# Shaping a minibinder against TW312

The target is TW312, a UPF0102 protein from Tropheryma whipplei. Its site is a largely helical surface, bordered by loops, that mixes aromatic, polar and charged side chains. The binder is a helical miniprotein of 93 residues.

Target sequence: MTHDVSKYALGRIAEDKACNYLSVNGYIVLDRNWYCRFGELDIIARKNGVIVAVEVKGGKRNADYPICNITVKKLSKLTFLLKAWLHENKLNEFCIDLRIDAVSVTFIPELQIRHFVGIL

Starting binder: MSEIFRELLEKLIEVLEEAIEAAPDSEEAQFEYFDKISDIVKLLMKNGSEENKKKVEKIYQDFMSAELAAYAAGKFDAKVYEDAIEQTREILQ

Here is the predicted structure of the unmutated complex.
């Protein structure tokens, strides 16, 4: 498997694993891979009245700590994108609590999923 | 209308005018103005009569629709902000 193909495969698989993890942990996945002209969101989910945009990072090995590569999308951008998603779905952001999370997914030596609630 | 609500509407106009004058040329700068605008709208939604809250909510929804529909690849569009200013001034009348 080429380096480039493996990276794309890991990303798609990581997102599927993140969705399954969120569902098992009581989240309802509302949307995936949403985009607008300003950017994209990986997963939008809901739990306990909170709507959460979940950024997913996949990595090959647990020791690679791919969460350290969850860098630098500015909180303002992710927050705007989540509010834009709410707007397009006819949801009132003034009545809904919003949050940004991260999920890292690594596969070697075994599947490890880490959920970081309320990243800054 | 209450004094606090009027002051918040005037602040909203001020921030919209600041965005127009700055004409932000990066998405980061645009998102920061958006944060300021949405924070003020949130306060307006807590402090207005039901009639005035509906007007503010419509202004914000029209603003968001226009921002998302802008065809210029990430470029700042002052008309979006000017339209929101005009609608906001109509509440102040």
């Amino acid at each position: 498997m080429t380096h480039d193909v493996s990276k794309y495969a890991l990303g798609r698989i990581a997102e599927d694993k993140a969705c399954n993890y969120l569902s098992v942990n009581g989240y309802i996945v509302l949307d995936r891979n949403w985009y607008c002209r300003f950017g994209e969101l990986d997963i939008i989910a809901r739990k306990n009245g909170v709507i959460v945009a979940v950024e997913v990072k996949g990595g090959k090995r647990n020791a690679d700590y791919p969460i350290c590569n969850i860098t630098v999308k500015k909180l303002s951008k992710l927050t705007f994108l989540l509010k834009a998603w709410l707007h397009e779905n006819k949801l009132n952001e003034f009545c809904i609590d919003l949050r940004i999370d991260a999920v890292s997914v690594t596969f070697i030596p075994e599947l490890q999923i880490r959920h970081f609630v309320g990243i800054l | 209308m209450s004094e606090i609500f009027r002051e918040l509407l005037e602040k909203l106009i001020e921030v919209l005018e600041e965005a127009i004058e700055a004409a932000p040329d990066s998405e980061e700068a645009q998102f920061e103005y958006f944060d300021k605008i949405s924070d003020i709208v949130k306060l307006l939604m807590k402090n207005g009569s039901e009639e005035n809250k509906k007007k503010v909510e419509k202004i914000y929804q029209d603003f968001m629709s226009a921002e998302l529909a802008a065809y210029a690849a990430g470029k700042f569009d002052a008309k979006v902000y000017e339209d929101a200013i005009e609608q906001t001034r109509e509440i102040l009348q």

All structures and binding effects here are computed rather than measured, so they may be mistaken. Each candidate is made from and compared with the reference, the best design so far. Substituted residues always belong to the binder, and the partners they touch to the target.

## 1. K42I/M64E/K75Q

Binder Lys42 rests on target Phe94, Met64 lies against Phe80, Ala84 and His87, and Lys75 grazes Arg37. What happens when they become isoleucine, glutamate and glutamine?

The candidate is predicted to bind far worse and is dropped. No reliable complex emerges, although burying a charge beside target Phe80 and Ala84 is a plausible cost.

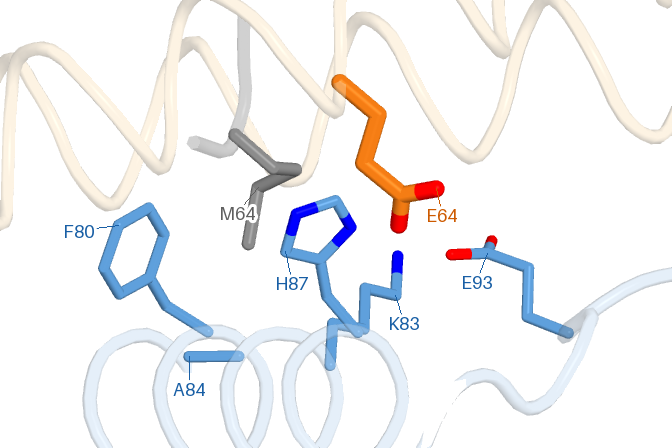
M64E, with the old side chain gray, the new one orange, and target Phe80, Lys83, Ala84, His87 and Glu93 blue. In every panel, a dashed line is a polar contact in that particular model; the text counts only contacts that most of the models share.

## 2. F31I/M64T

Binder Phe31 touches target Phe38, Ser76, Lys77 and Phe80. What if it becomes isoleucine while Met64, which shares Phe80, becomes threonine?

Binding is predicted to weaken greatly, and the start remains the reference. The binder cannot be placed with confidence; shortening both side chains may leave too little against target Phe80.

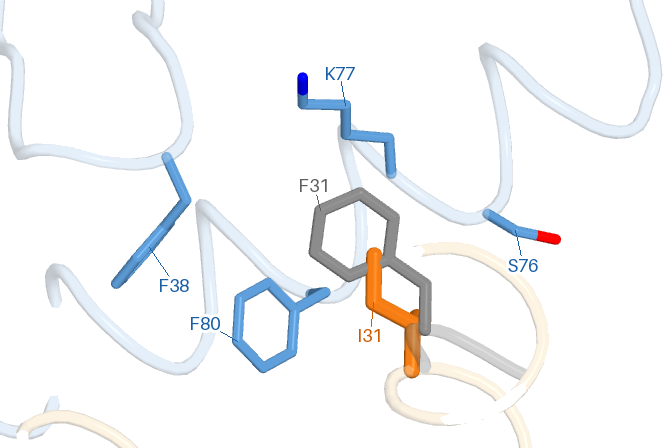
F31I beside target Phe38, Ser76, Lys77 and Phe80.

## 3. Y71M

Binder Tyr71 has no steady partner on the target. Does exchanging it for methionine matter?

It is predicted to bind far more weakly and is set aside. There is no dependable bound structure, and the starting contacts do not explain the loss.

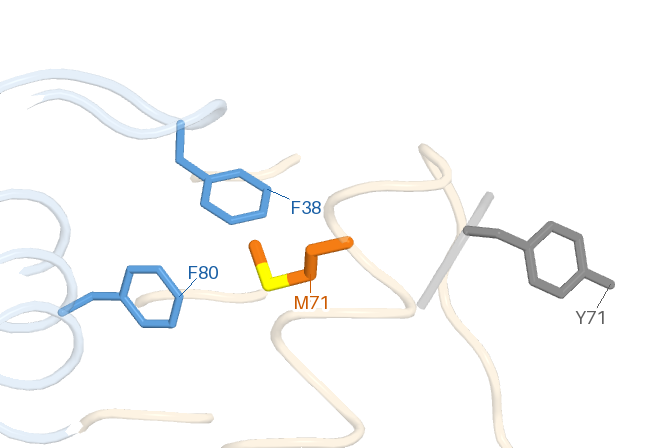
Y71M near target Phe38 and Phe80, with the old binder laid onto the new pose.

## 4. F31I/D35L/M64F

Binder Phe31 and Met64 both touch target Phe80, while Asp35 hydrogen-bonds to Ser76. How do isoleucine at 31, leucine at 35 and phenylalanine at 64 fare?

They are predicted to strengthen binding, and all three enter the reference. Ile31 keeps target Ser76, Lys77 and Phe80, Leu35 meets Ser76 and Lys83, and Phe64 spans Phe80, Lys83, Ala84 and His87. Broader nonpolar packing probably outweighs a lost salt bridge from binder Glu67 to target Arg37, though no single substitution can take the credit.

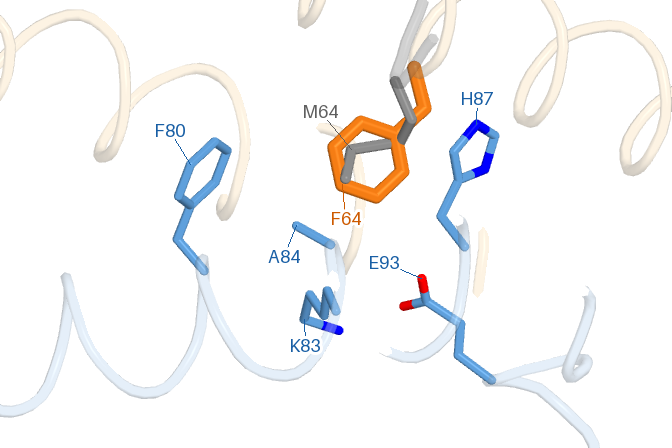
M64F among target Phe80, Lys83, Ala84, His87 and Glu93.

## 5. Y60N/F64V

Binder Tyr60 hydrogen-bonds to target Glu93 and leans on Phe94, while Phe64 reaches from Phe80 to His87. What follows when these rings give way to asparagine and valine?

The pair is predicted to bind slightly worse and is not kept. Asn60 still touches target Phe94, and Val64 retains only His87. A new contact between binder Leu35 and target Phe80 may cushion the loss.

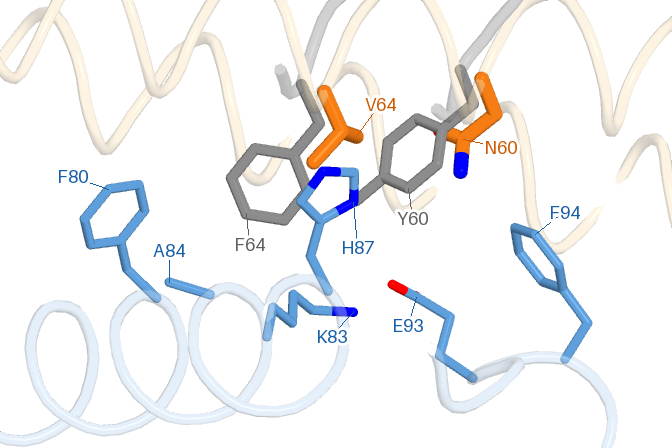
F64V and Y60N with target Phe80, Lys83, Ala84, His87, Glu93 and Phe94.

## 6. E57L

Binder Glu57 forms a hydrogen bond with target Asn92. What does leucine, whose side chain cannot form one, do here?

Leucine is predicted to bind more tightly and joins the reference. It only brushes target Asn92 and Phe94, so direct packing explains little. Removing a negative charge near target Glu93 may help, as may small shifts that bring binder Leu35 against target Thr79.

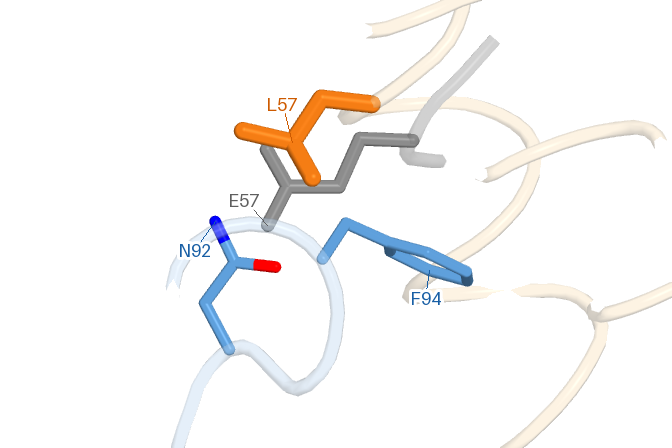
E57L next to target Asn92 and Phe94.

## 7. K11N/I31F/L35N

Binder Lys11 makes no lasting contact, Ile31 touches target Phe80, and Leu35 covers Ser76, Thr79, Phe80 and Lys83. What comes of asparagines at 11 and 35, with phenylalanine back at 31?

The combination is predicted to weaken binding, so the reference stands. Phe31 reaches target Phe38, and Asn35 hydrogen-bonds to Ser76 and Lys83 but leaves Phe80. Such bonds replace ones to water and may not repay the lost nonpolar packing.

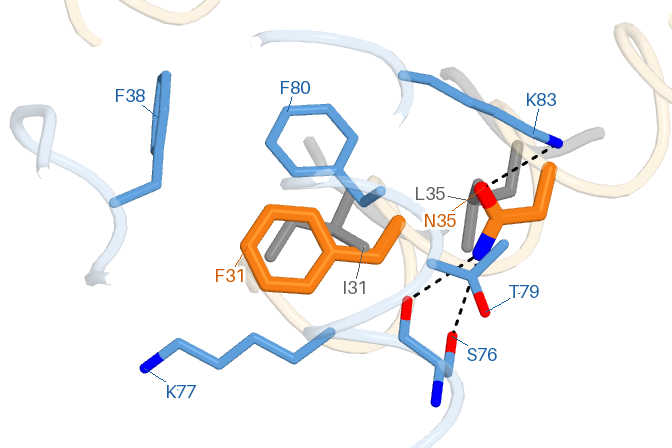
L35N and I31F with target Phe38, Ser76, Lys77, Thr79, Phe80 and Lys83.

## 8. E27W/S38W/Q61Y

Binder Glu27 pairs with target Lys77 and touches Phe38; binder Ser38 hydrogen-bonds to Lys83 and Glu93; Gln61 skims Asn92. How does the site respond to two tryptophans and a tyrosine?

This candidate is predicted to bind worse and is discarded. Trp27 meets target Phe38 and Phe80, Trp38 stretches from Lys83 to Phe94, and Tyr61 touches His87 and Glu93. The extra surface apparently cannot offset the missing polar bonds and the separation of binder Phe64 from target His87.

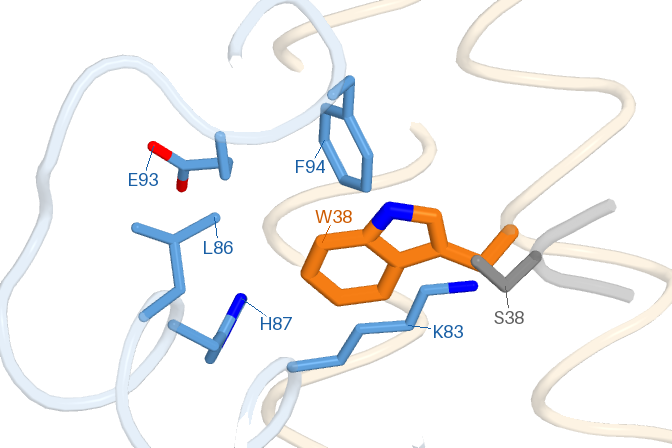
S38W among target Lys83, Leu86, His87, Glu93 and Phe94.

## 9. E28Y/S38W/F64Y

Binder Glu28 forms a salt bridge with target Lys73, Ser38 bonds to Lys83 and Glu93, and Phe64 now sits against His87 and Phe94. What about tyrosines at 28 and 64, with tryptophan at 38?

They are predicted to weaken binding, and none is retained. Tyr28 and Trp38 replace polar bonds with simple packing, and Tyr64 keeps only target Phe94. Both candidates containing Trp38 fall behind, hinting that serine suits this spot, though neither isolates it.

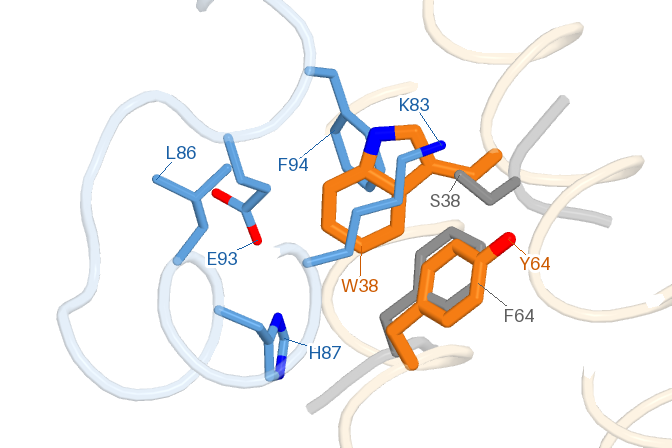
S38W and F64Y with target Lys83, Leu86, His87, Glu93 and Phe94.

## 10. K42R

Binder Lys42 now only just reaches target Phe94 and Ile96. Does arginine, with the same charge, behave differently?

Predicted binding is about the same, and the reference keeps lysine. Arg42 lies on target Phe94 and hydrogen-bonds to the backbone of Glu93 and Ile96, but its approach to the positive Lys83 may cancel those gains.

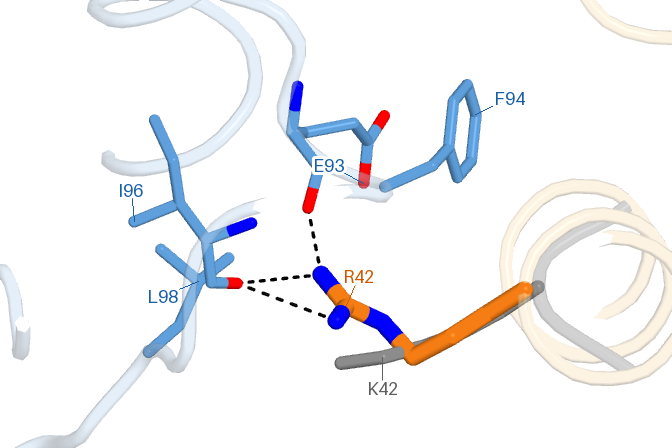
K42R beside target Glu93, Phe94, Ile96 and Leu98.

## 11. E27W/L57H

Binder Glu27 touches target Phe38 and pairs with Lys77, while Leu57 brushes Asn92 and Phe94. What do tryptophan and histidine bring?

The candidate is predicted to bind more weakly and goes no further. Trp27 contacts target Phe38 and Phe80, and His57 settles against Asn92 and Phe94. Likely costs are the lost salt bridge and the withdrawal of binder Leu35 from target Thr79 and Phe80.

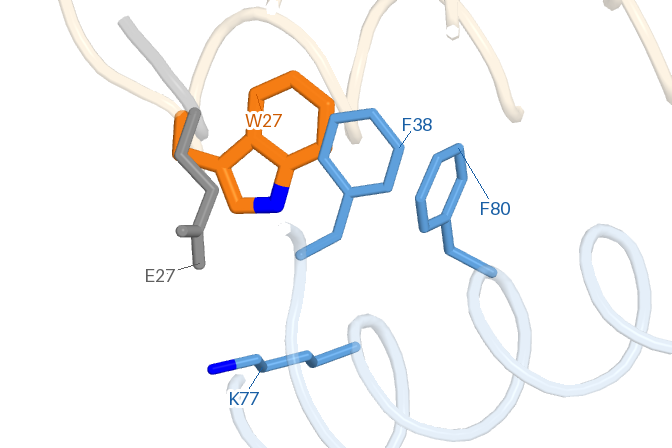
E27W with target Phe38, Lys77 and Phe80.

## 12. Q30E/G74W

Binder Gln30 lightly touches target Phe38, and Gly74, in a loop, grazes Arg37. What is the effect of glutamate and tryptophan here?

Predicted binding is essentially unchanged, and neither is adopted. Glu30 forms a salt bridge with target Arg37, and Trp74 lies against that same arginine. Contacts with this loop may be too exposed to add much.

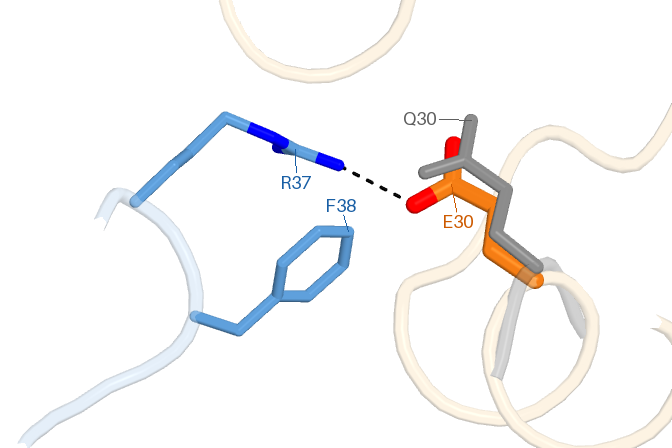
Q30E near target Arg37 and Phe38.

## 13. D39W/V41F

Binder Asp39 has a salt bridge to target Lys83, and Val41 rests against Phe94. What if they grow into tryptophan and phenylalanine?

The pair is predicted to bind far worse and is rejected. Trp39 finds no steady partner, while Phe41 simply stays on target Phe94. Losing the charge pair, perhaps with crowding at 41, could account for the drop.

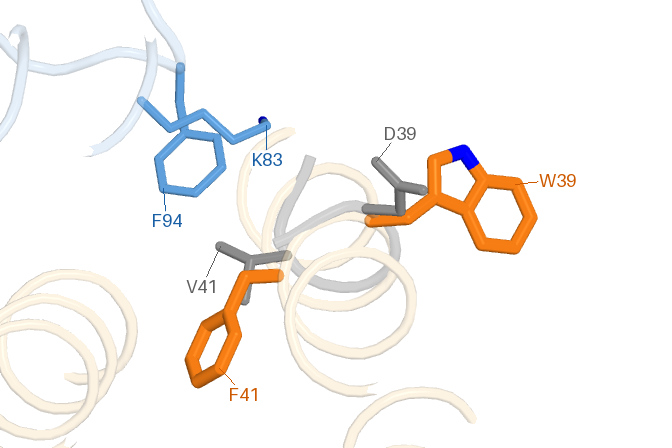
V41F and D39W with target Lys83 and Phe94.

## 14. K42R/Y71M

Binder Lys42 skims target Phe94 and Ile96, while Tyr71 now touches Phe38 and makes a backbone hydrogen bond to Arg37. How do arginine and methionine, each already tried alone, behave together?

They are predicted to bind slightly better and are carried forward. Arg42 again bonds to the target backbone, and Met71 touches both Phe38 and Phe80. Since K42R alone is neutral, methionine probably tips the balance, perhaps with arginine's help. The contrast with candidate 3 suggests that its effect depends on the surrounding interface.

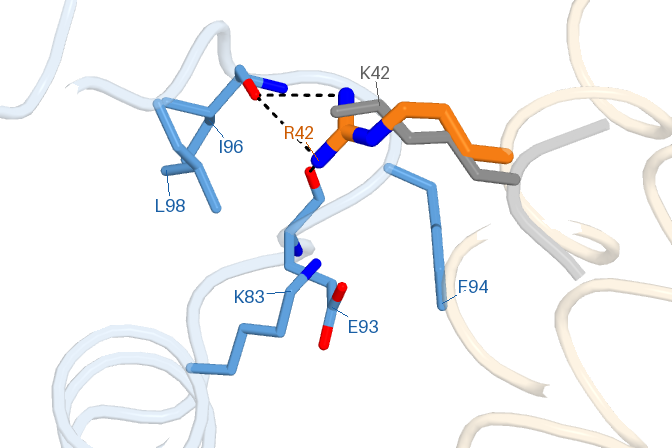
K42R among target Lys83, Glu93, Phe94, Ile96 and Leu98.

## 15. L57A/M71D/A72D

Binder Leu57 touches target Asn92, Met71 lies on Phe38 and Phe80, and the Ala72 backbone bonds to Arg37. Where do an alanine and two aspartates lead?

Binding is predicted to weaken, leaving the reference unchanged. Ala57 and Asp71 have no stable contacts, and Asp72 hardly reaches target Arg37. A short, charged side chain at 71 is probably a poor match for two aromatic rings.

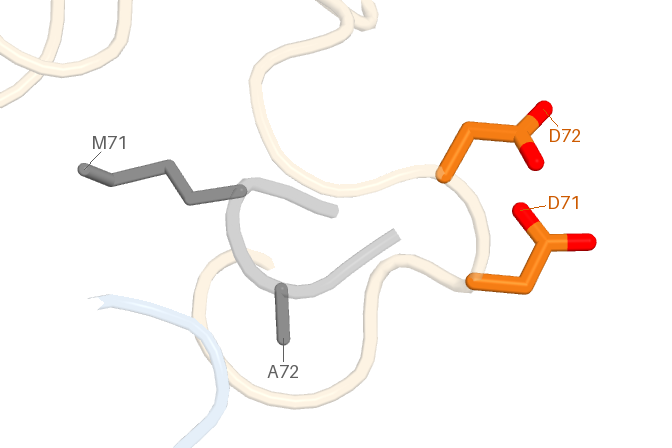
M71D and A72D, with the old binder laid onto the new pose and no target residue close enough to draw.

## 16. I31W/F34L/F64L

Binder Ile31 touches target Lys77 and Phe80, Phe34 covers Phe80 and Lys83, and Phe64 meets His87 and Phe94. What happens with tryptophan at 31 and leucines at the other two?

This set is predicted to bind far more weakly and is abandoned. With no trustworthy complex to inspect, crowding at 31 and thinner packing at 34 and 64 remain guesses.

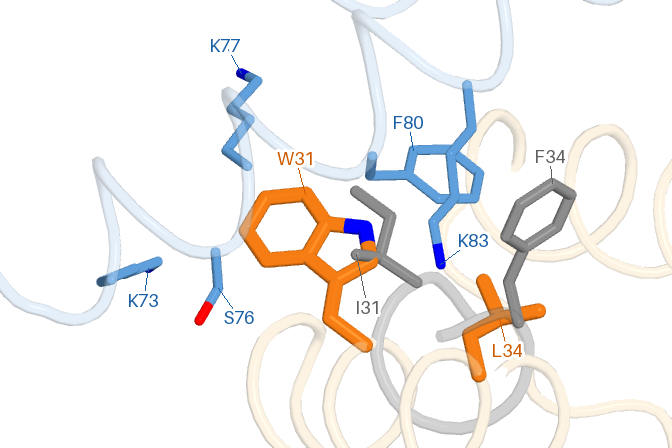
I31W and F34L with target Lys73, Ser76, Lys77, Phe80 and Lys83.

## 17. L35N/F64M/M71Y

Binder Leu35 and Met71 both touch target Phe80, and Phe64 lies against His87 and Phe94. What if 35 becomes asparagine while 64 and 71 regain their starting residues?

The candidate is predicted to bind worse, so the reference holds. Asn35 bonds only to target Ser76, Met64 touches Lys83, Ala84 and His87, and Tyr71 has no consistent partner. Reduced cover over target Phe80 is a likely contributor.

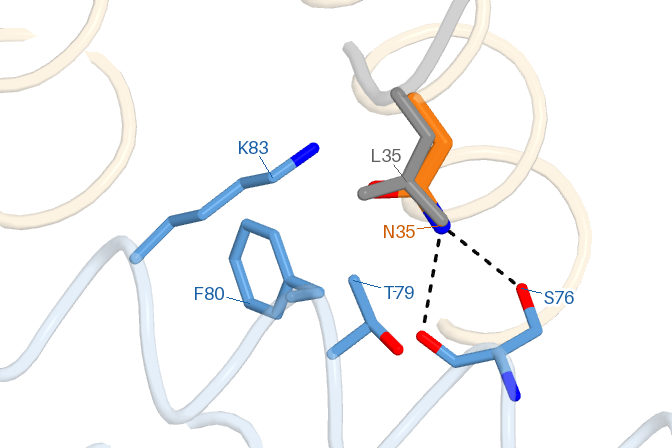
L35N beside target Ser76, Thr79, Phe80 and Lys83.

## 18. L35S/S38K/L57N

Binder Leu35 spans the target helix from Ser76 to Lys83, Ser38 bonds to Lys83 and Glu93, and Leu57 meets Asn92. How do serine, lysine and asparagine compare?

They are predicted to weaken binding sharply and are left behind. No convincing bound arrangement appears. Serine may strip away packing while binder Lys38 repels target Lys83, but the effects cannot be separated.

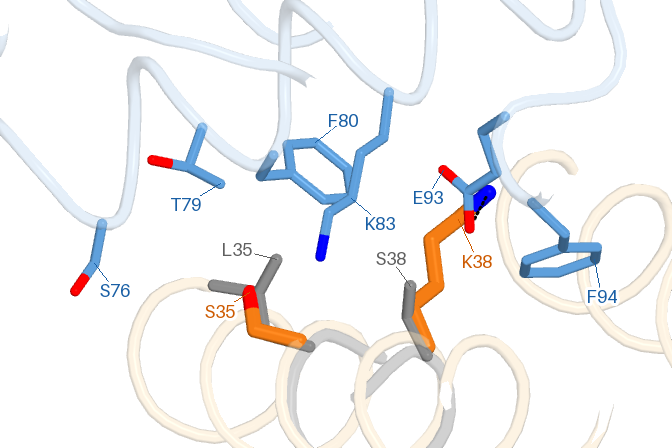
S38K and L35S with target Ser76, Thr79, Phe80, Lys83, Glu93 and Phe94.

## 19. M45W/M71V

Binder Met45 rests on target Phe94, and Met71 on Phe38 and Phe80. What results from trading these flexible chains for tryptophan and valine?

The pair is predicted to bind more weakly and is not taken up. Trp45 touches target Phe94 and Cys95, while Val71 keeps Phe38 but loses Phe80. Valine may be too short, although the bulk of tryptophan could also contribute.

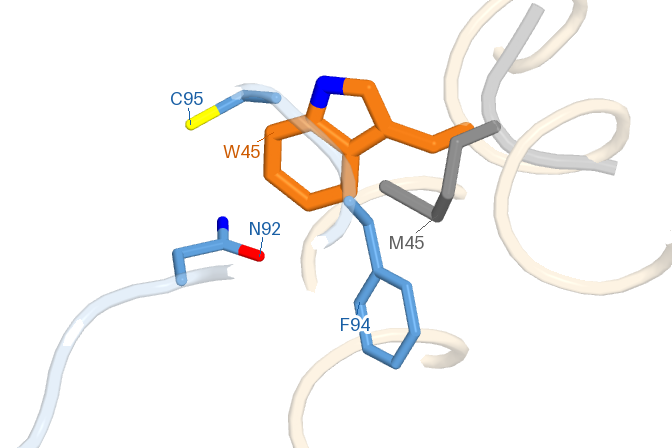
M45W near target Asn92, Phe94 and Cys95.

## What does this target want from a binder?

The best design overall is candidate 14, which carries F31I/D35L/K42R/E57L/M64F/Y71M. It is predicted to bind far better than the start, with a confidently modelled interface.

Final binder: MSEIFRELLEKLIEVLEEAIEAAPDSEEAQIEYFLKISDIVRLLMKNGSEENKKKVLKIYQDFFSAELAAMAAGKFDAKVYEDAIEQTREILQ

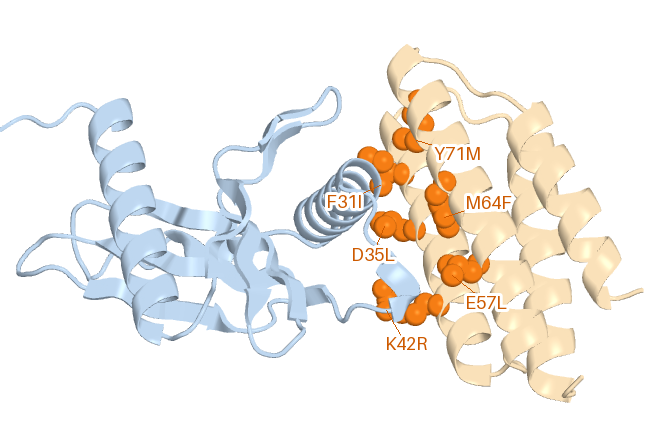
The final complex, with the target pale blue, the binder pale orange, and side chains that differ from the start as orange spheres.

The predictions favor a nonpolar face on the binder's second and third helices. Binder Ile31, Phe34, Leu35, Leu68 and Met71 gather around target Phe80, while binder Val41, Met45 and Phe64 cover target Phe94. Leucine is preferred to glutamate at binder position 57, a gain seen in isolation. Methionine at 71 is favored only in the later setting, alongside Arg42, which bonds to the target backbone.

Around this face, the predictions favor keeping matched polar partners: acidic binder residues at 27 and 28 for target Lys77 and Lys73, and a small hydrogen-bonding serine at 38 for target Lys83 and Glu93.

They disfavor candidates with large aromatics at binder positions 27, 28, 38 or 39, polar residues at 35, or negative charge at 64 or 71, although these warnings all rest on combined substitutions. Extra contacts alone do not ensure better predicted binding, especially when they displace a salt bridge or existing nonpolar packing.